Our target is a CheW-like domain-containing protein. The site we are looking at is mostly helical, with neighbouring loops and a little strand, and it mixes hydrophobic patches with acidic side chains.

Here is the target sequence: MIDDKEEISTLVELESFLTLVENGGLGLENVAGIALAVHNSSGRPFVAVLDDNHQLLLGRWVTQEVFENGKDLVRVGPKQRH

And here is our starting binder, an antibody Fv: VH: QVQLQESGPGLVKPSETLSLTCTVSGFSKTREIFHWVRQAPGKGLEWLGVIDSNGNTKYNTPFTSRLTISVDTSKNQFSLKLSSVTAADTAVYYCARKRLFNGMHWGQGTLVTVSS VL: EIVLTQSPDFQSVTPKEKVTITCRASQSVGKALHWYQQKPDQSPKLLIKHASTLESGIPSRFSGSGSGTDFTLTINSLEAEDAATYYCQQLYSYPYTFGQGTKLEIK

The predicted pose of the binder on its target:
């Protein structure tokens, strides 16, 4: 589900979140991908942490600025998840 | 291939402002995240802060009143200013880049000496 | 802020021996812990990321373990070129603090 925490509003905050996901700091298992997406029913942008089946493990709301400018930070997502 | 090169004056007088620039070459993207780290002679590593291409920053707590990190995306540069320096600010200063799944990559560092 | 305490501060070691360096965090950092090697007059070099993942190009005699608050860097069969100072760094939250360092010498 998408976490109801305060939106990620800067690329510095996005990097901190991505770094924590990549190094296992959130305790998530079977992470296979990370993407920026738009929530269909609300139209709100978020960063999605996905498993091998493309199911949402965790989402965080992001501002439109982060959604538009954060694409390069998430573009490299190797398939080396465990 | 991205290259990081720190530059600035080697000597700064006490109470003045230390100014450094990190130039990023082999790189044209404006969406990078860059860090500053320093190391006093014979001492350990100290994280100073981080900046994104939009100028948003986070600073290590002891430096919040004296440290300014800024970016000039038109020149592929980001800069550090540390005000009211003392001998304790003598250090090698590094800029570094972190990318998802690639770890941190460091410049060669530049020594700044604070001396009368 | 999260404080990292390394042990020992200094160790003199015979080649081919096993070396263990520890890093203790003041609060849980999960696996958000990296190890660096630094030789004199050089920038730090990443050895181990995410507590236990060996960085590409690093010899397999280096390994890392732990999660939460207690972490270990191990050098199995020390080589002369491994004489250096070793640092842990947490990437759990800003500020991304470092341990104080562990200096290894060869006897």
């Amino acid at each position: 589900m998408i976490d109801d925490k305060e939106e990620i509003s800067t690329l510095v905050e996005l990097e901190s979140f991505l770094t924590l996901v990549e190094n296992g700091g959130l305790g998530l298992e079977n992470v296979a991908g990370i993407a920026l997406a738009v929530h269909n029913s609300s139209g709100r942008p978020f960063v999605a942490v996905l498993d091998d089946n493309h199911q949402l493990l965790l989402g965080r709301w992001v501002t439109q600025e982060v959604f538009e400018n954060g694409k390069d930070l998430v573009r490299v997502g190797p398939k080396q998840r465990h | 291939q991205v290259q990081l090169q720190e530059s600035g004056p080697g000597l700064v007088k006490p109470s003045e402002t230390l100014s450094l620039t990190c130039t990023v070459s082999g790189f044209s993207k404006t969406r990078e995240i860059f860090h500053w780290v320093r190391q006093a002679p014979g001492k350990g590593l100290e994280w100073l802060g981080v900046i994104d291409s939009n100028g948003n920053t986070k600073y290590n707590t002891p430096f919040t009143s004296r440290l300014t990190i800024s970016v000039d995306t038109s020149k592929n540069q980001f800069s550090l200013k540390l005000s009211s320096v003392t001998a304790a600010d003598t250090a090698v200063y590094y800029c570094a880049r972190k990318r998802l799944f690639n770890g941190m990559h460091w410049g060669q560092g530049t020594l700044v000496t604070v001396s009368s | 802020e999260i404080v990292l305490t390394q042990s020992p501060d200094f160790q003199s070691v015979t080649p081919k021996e096993k070396v263990t360096i520890t890093c203790r965090a003041s609060q849980s950092v999960g696996k958000a812990l990296h190890w660096y090697q630094q030789k004199p007059d050089q920038s730090p070099k990443l050895l181990i990321k995410h507590a236990s993942t060996l960085e590409s190009g690093i010899p397999s005699r280096f390994s890392g373990s732990g999660s939460g608050t207690d972490f270990t860097l191990t050098i199995n069969s020390l080589e002369a070129e491994d004489a250096a100072t070793y640092y842990c760094q947490q990437l759990y939250s800003y500020p991304y603090t470092f341990g104080q360092g562990t200096k290894l010498e060869i006897k």

Every structure and binding outcome I describe is a computed prediction, with no experiment behind it. Binder residues carry HC or LC for the heavy or light chain, and unlabelled residues are the target's. Numbering is sequential along each chain, without an antibody scheme. Each round modifies the best design so far, which I call the parent.

## Round 1

We begin with HC K58N + HC F101D + LC A32S + LC Y96T. HC F101 lies against E22 and V76, its backbone hydrogen-bonding to E22. LC A32 touches N23, and the other two only graze the target.

With these substitutions introduced, predicted affinity falls sharply. No reliable pose emerges, but I suspect that trading an aromatic ring for a negative charge beside E22 contributes.

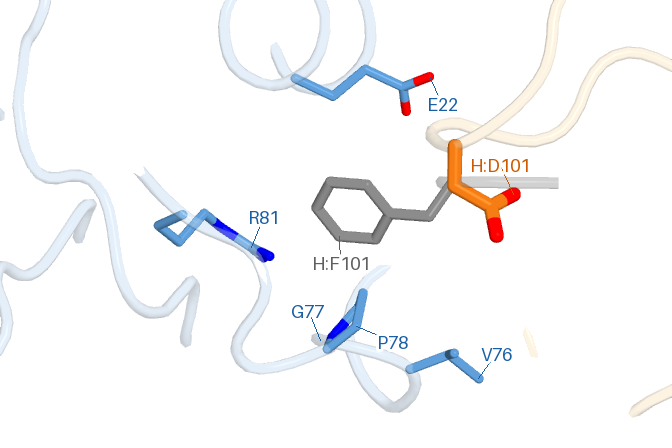
HC F101D is overlaid on the parent's pose near E22 and V76, with the old side chain gray, the new one orange and target residues blue. Only one of the repeated predictions is pictured each time, with dashes for its possible hydrogen bonds; a bond that most other predictions lack is treated as absent in the text.

## Round 2

Next comes HC N54H + LC G30D + LC A32Y + LC Y96L. HC N54 hydrogen-bonds to E65, LC G30 has no stable contact, LC A32 meets N23, and LC Y96 brushes S16 and T19.

This variant is predicted to stick far less well than the parent. Its placement is uncertain, so the contacts cannot tell us which substitution matters.

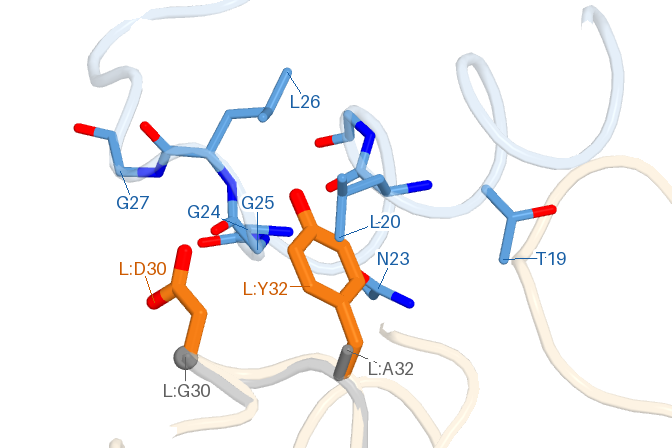
LC A32Y + LC G30D are superimposed on the parent's pose, with N23 through G27.

## Round 3

In HC H35R + LC L91N, we replace a histidine that hydrogen-bonds to E15 and a leucine resting on T19.

If these substitutions were made, binding would probably be compromised. We have no dependable new contacts, though arginine may be too long for the histidine's place, and asparagine offers less nonpolar surface than leucine.

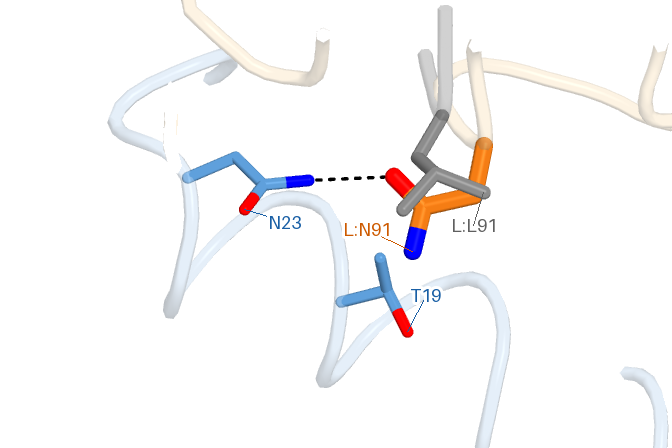
LC L91N appears with T19 and N23.

## Round 4

Now take HC L100S + LC Y92D. HC L100, in CDR-H3, nestles among L18, E22 and I34, while LC Y92, in CDR-L3, covers L20 and G25.

The binder is modified through this pair, and its computed affinity drops. The pose is unresolved. My inference is that small polar side chains cover these hydrophobic patches poorly.

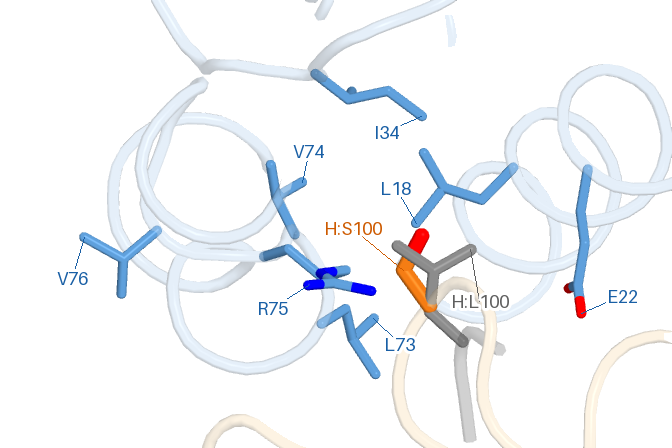
HC L100S is shown among L18, E22 and I34.

## Round 5

Here we have HC I33M + HC S53F + LC A32H + LC L91V. HC I33 contacts L11, E15 and L73, and HC S53 skims L11. LC A32 and LC L91 meet N23 and T19, respectively.

As I read the prediction, this is a loss for binding. Three side chains become longer or bulkier, so crowding is plausible, but there is no trustworthy pose to check.

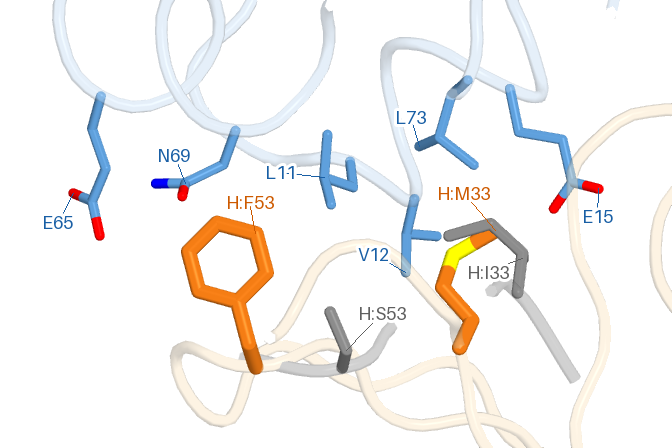
HC I33M + HC S53F are drawn with L11, E15 and L73.

## Round 6

HC S53I + LC A32L enlarges two small residues, the serine just reaching L11 and the alanine against N23.

The prediction: binding deteriorates versus the parent. The geometry is unsettled, but at least one of these spots may lack room for a branched hydrophobic group.

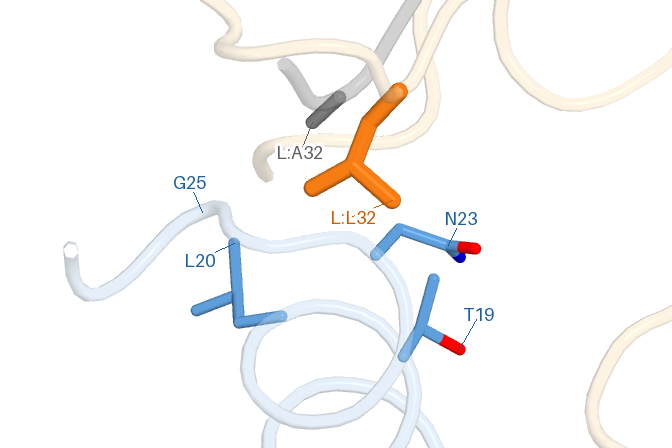
LC A32L appears with T19, L20 and N23.

## Round 7

Consider HC R31K + LC Y94L. HC R31 touches and hydrogen-bonds to N69. LC Y94 lies on V12 and S16, hydrogen-bonding to E15 and the V12 backbone.

With this pair introduced, predicted affinity holds about steady, and the parent stays. The lysine still touches N69, the leucine only grazes V12 and S16, and their predecessors' hydrogen bonds are gone. Perhaps those bonds matter little, or a new one from HC K98 to T19 compensates.

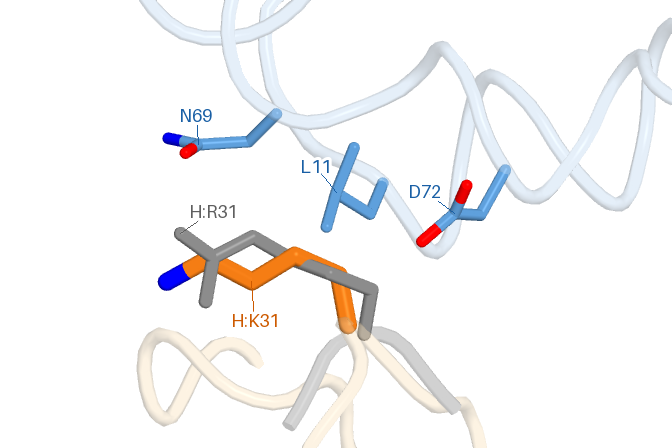
HC R31K is shown with L11, N69 and D72.

## Round 8

We turn to HC R31P + HC I33V + HC N56D + LC G30N. HC R31 bonds to N69, HC I33 contacts L11, E15 and L73, and HC N56 touches T10. LC G30 has no lasting partner.

The binder bearing these is predicted to stick better than the parent, and all four substitutions carry forward.

LC N30 now hydrogen-bonds to the G24 backbone, while HC V33 and HC D56 keep their predecessors' contacts. HC P31 lets go of N69, and LC Y94 loses its hydrogen bonds. Glycine leaves a loop's backbone accessible to an amide, so the new bond is an appealing explanation, though no substitution is isolated.

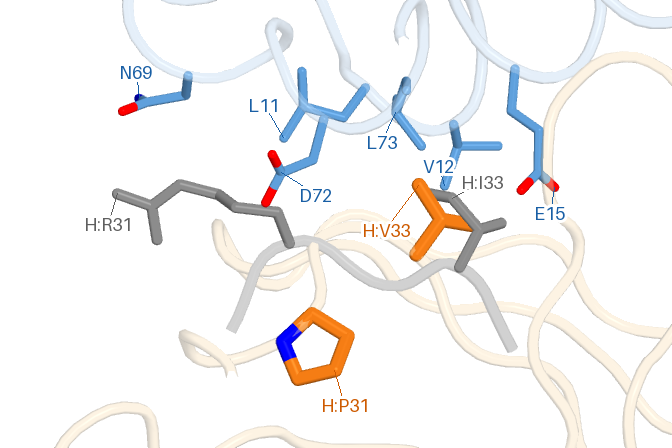
HC I33V + HC R31P are drawn with L11, E15, N69 and L73.

## Round 9

On this new parent we have HC D52L + HC S53Y + HC K58F + HC F101R. HC D52, in CDR-H2, sits against L11 and V12 and hydrogen-bonds to their backbone. HC S53 brushes L11, HC K58 brushes V12, and HC F101 engages E22 and V76.

If these were made, we would expect binding to be badly compromised. No firm pose results. Leucine cannot reproduce the aspartate's hydrogen bonds, and losing the HC F101 ring may add to the cost.

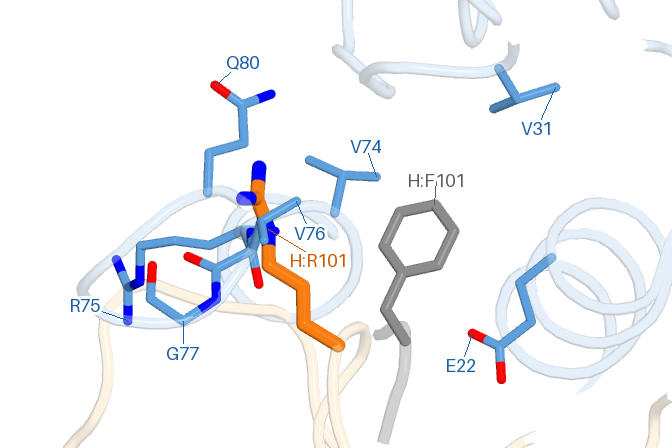
HC F101R is overlaid on the parent's pose, with E22, V31 and V76.

## Round 10

HC I51F + LC L91K changes two marginal contacts. The isoleucine skims V12, and in this parent the leucine only brushes T19 and N23.

Modified in this way, the binder loses a great deal of predicted affinity and has no reliable pose. Such faint contacts don't explain the drop. Either residue might help to shape the antibody's own loops.

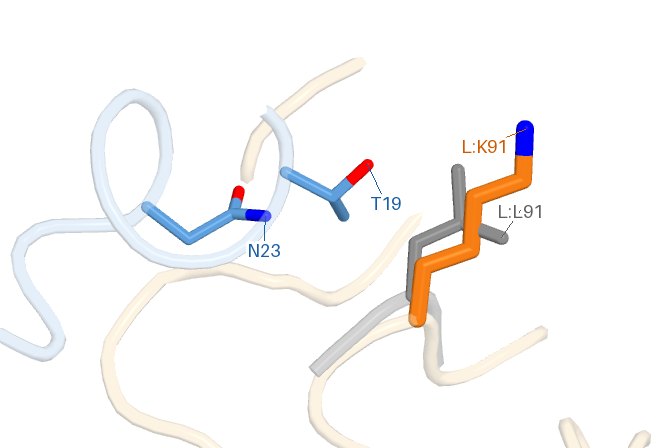
LC L91K is superimposed on the parent's pose beside T19 and N23.

## Round 11

Next is HC E32T + HC N54I + HC F101R + LC L91Q. HC E32 contacts L11, G70, D72 and L73, hydrogen-bonding to the backbone of the latter two despite D72's like charge. HC N54 bonds to E65, HC F101 engages E22 and V76, and LC L91 grazes T19 and N23.

The way I see it, this is a large predicted loss. The new contacts are uncertain, but lost hydrogen bonds and lost aromatic packing could both contribute.

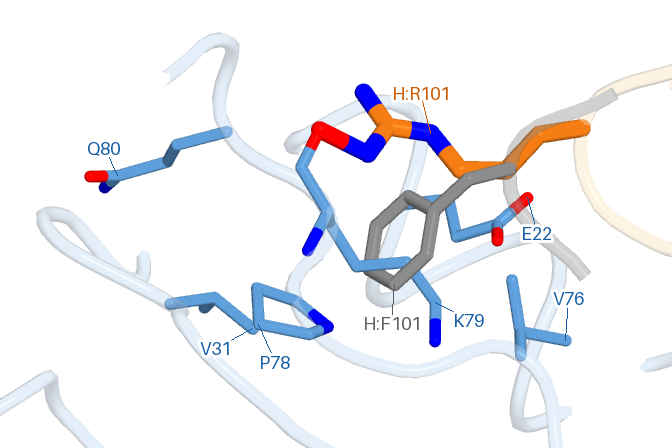
HC F101R appears with E22, V31 and V76.

## Round 12

HC E32L + HC D52S replaces two carboxylates that bond to target backbone, the first at D72 and L73, the second at L11 and V12.

The computed result: binding weakens versus the parent. HC L32 finds no stable contact, and HC S52 merely touches L11. Elsewhere, HC N54 gains contact with L11 and LC Y94 regains its V12 bond, apparently too little to offset what the carboxylates provide.

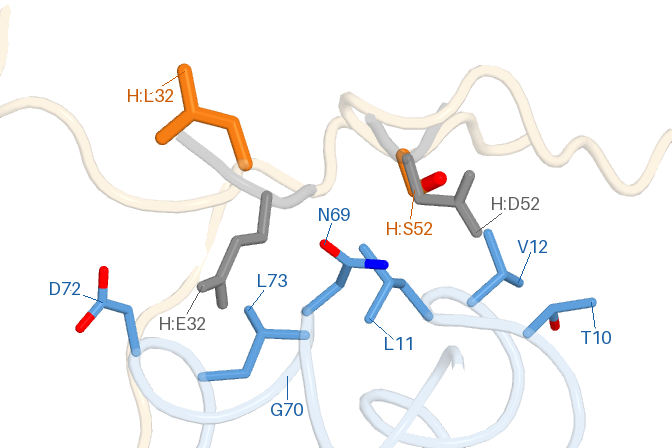
HC E32L + HC D52S are shown with L11, V12, D72 and L73.

## Round 13

Now look at HC D52N + HC D56T + HC K98L + LC A32G. HC D52 holds the L11 and V12 backbone, HC D56 touches T10, and LC A32 meets N23. HC K98 lies along E15 and T19, hydrogen-bonds to T19 and forms a salt bridge with E22.

With these introduced, modelled affinity falls. HC N52 keeps the packing without the hydrogen bonds, and HC L98 retains only E15. HC T56 still touches T10, LC G32 scarcely reaches N23, and LC N30 settles against G24. The missing hydrogen bonds and salt bridge seem the likeliest cause.

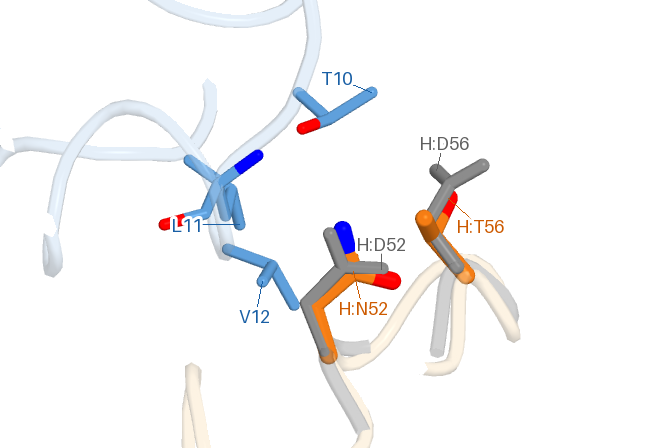
HC D52N + HC D56T are drawn with T10, L11 and V12.

## Round 14

This round brings HC K29R + HC L100Y + LC Y92S + LC Y94R. HC K29 grazes D72, and HC L100 now sits among I34, V74 and V76. LC Y92 covers L20, and LC Y94 covers V12 and S16.

This binder is expected to stick much less well than the parent. Lacking a dependable pose, I can only suggest that several nonpolar contacts are disturbed together.

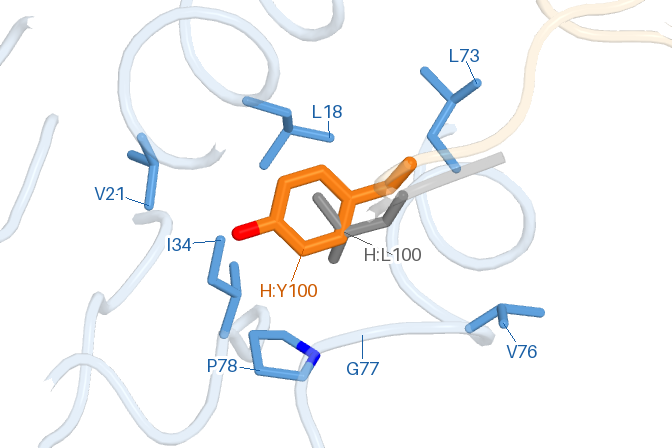
HC L100Y appears with L18, I34 and V76.

## Round 15

Take HC V33Q + HC D52I + LC Y92T + LC Y94H. HC V33 contacts L11, E15 and L73, and HC D52 bonds to the L11 and V12 backbone. The two tyrosines cover L20, V12 and S16.

If these were made, binding would probably suffer severely. The pose is again unclear. Isoleucine's side chain cannot accept hydrogen bonds, and the other substitutions may weaken hydrophobic packing.

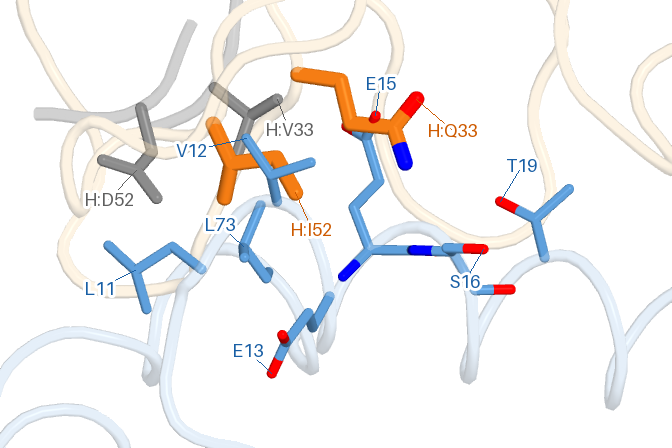
HC V33Q + HC D52I are overlaid on the parent's pose, with L11, V12 and E15.

## Round 16

In HC P31K + LC N30Q, we replace a proline with no stable contact and an asparagine bonded to the G24 backbone.

The binder is modified through this pair, and its predicted affinity rises, so both are kept. HC K31 lies against L11 and N69, and LC Q30 hydrogen-bonds to the backbone of L26 and G27. LC Y94 recovers its V12 bond, while HC V33 loses L73. Glutamine's extra methylene may suit this loop better, but the lysine could equally account for the gain.

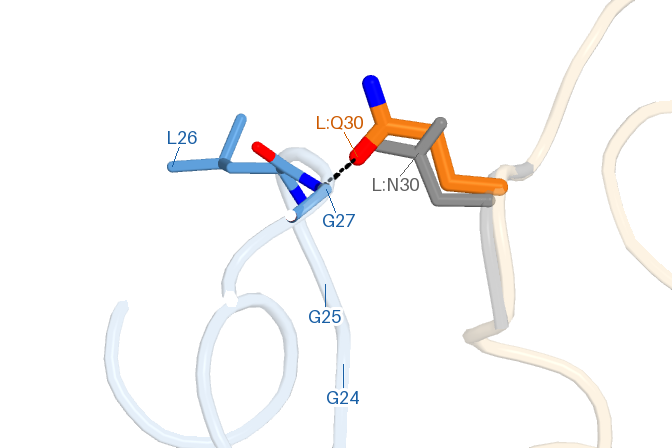
LC N30Q is shown with G24 through G27, the old binder laid onto the new pose.

## What this target wants

The best design overall comes from round 16 and differs from the start by HC R31K + HC I33V + HC N56D + LC G30Q. It is predicted to bind far better than the start, with moderate confidence in the modelled interface.

Here is its sequence: VH: QVQLQESGPGLVKPSETLSLTCTVSGFSKTKEVFHWVRQAPGKGLEWLGVIDSNGDTKYNTPFTSRLTISVDTSKNQFSLKLSSVTAADTAVYYCARKRLFNGMHWGQGTLVTVSS VL: EIVLTQSPDFQSVTPKEKVTITCRASQSVQKALHWYQQKPDQSPKLLIKHASTLESGIPSRFSGSGSGTDFTLTINSLEAEDAATYYCQQLYSYPYTFGQGTKLEIK

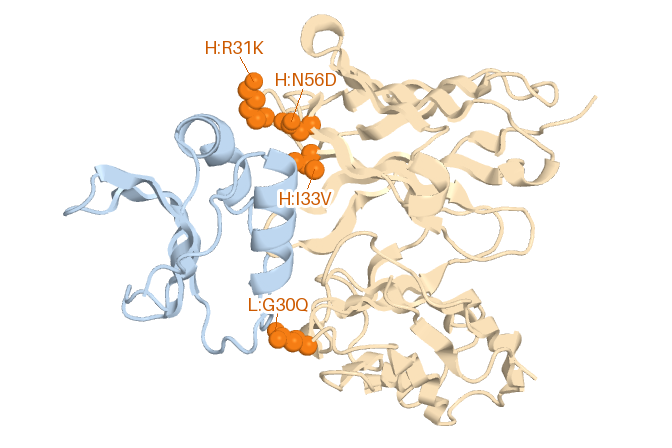
The whole final complex has the target in pale blue, the binder in pale orange and side chains that differ from the start as orange spheres.

Because the substitutions always come in groups, my advice on single positions is inference. The predictions favor polar side chains that reach target backbone: aspartate at HC 52 for L11 and V12, and an amide at LC 30 for the glycine-rich loop. The favored designs also keep partners for the target's glutamates, HC H35 for E15 and HC K98 for E22.

Around these, the predictions favor nonpolar packing. That means HC L100 and HC F101 at the patch around I34, a compact branched residue at HC 33 against L11, LC L91 on T19, and LC Y92 on L20. HC 31 is more permissive, and LC 94 appears to tolerate leucine in place of tyrosine.

What they disfavor is a charge at HC 101, any tested replacement of HC D52, even asparagine, and small polar residues at HC 100 or LC 92. Every variant altering LC A32 or LC L91 also loses predicted affinity, so I would leave both in place.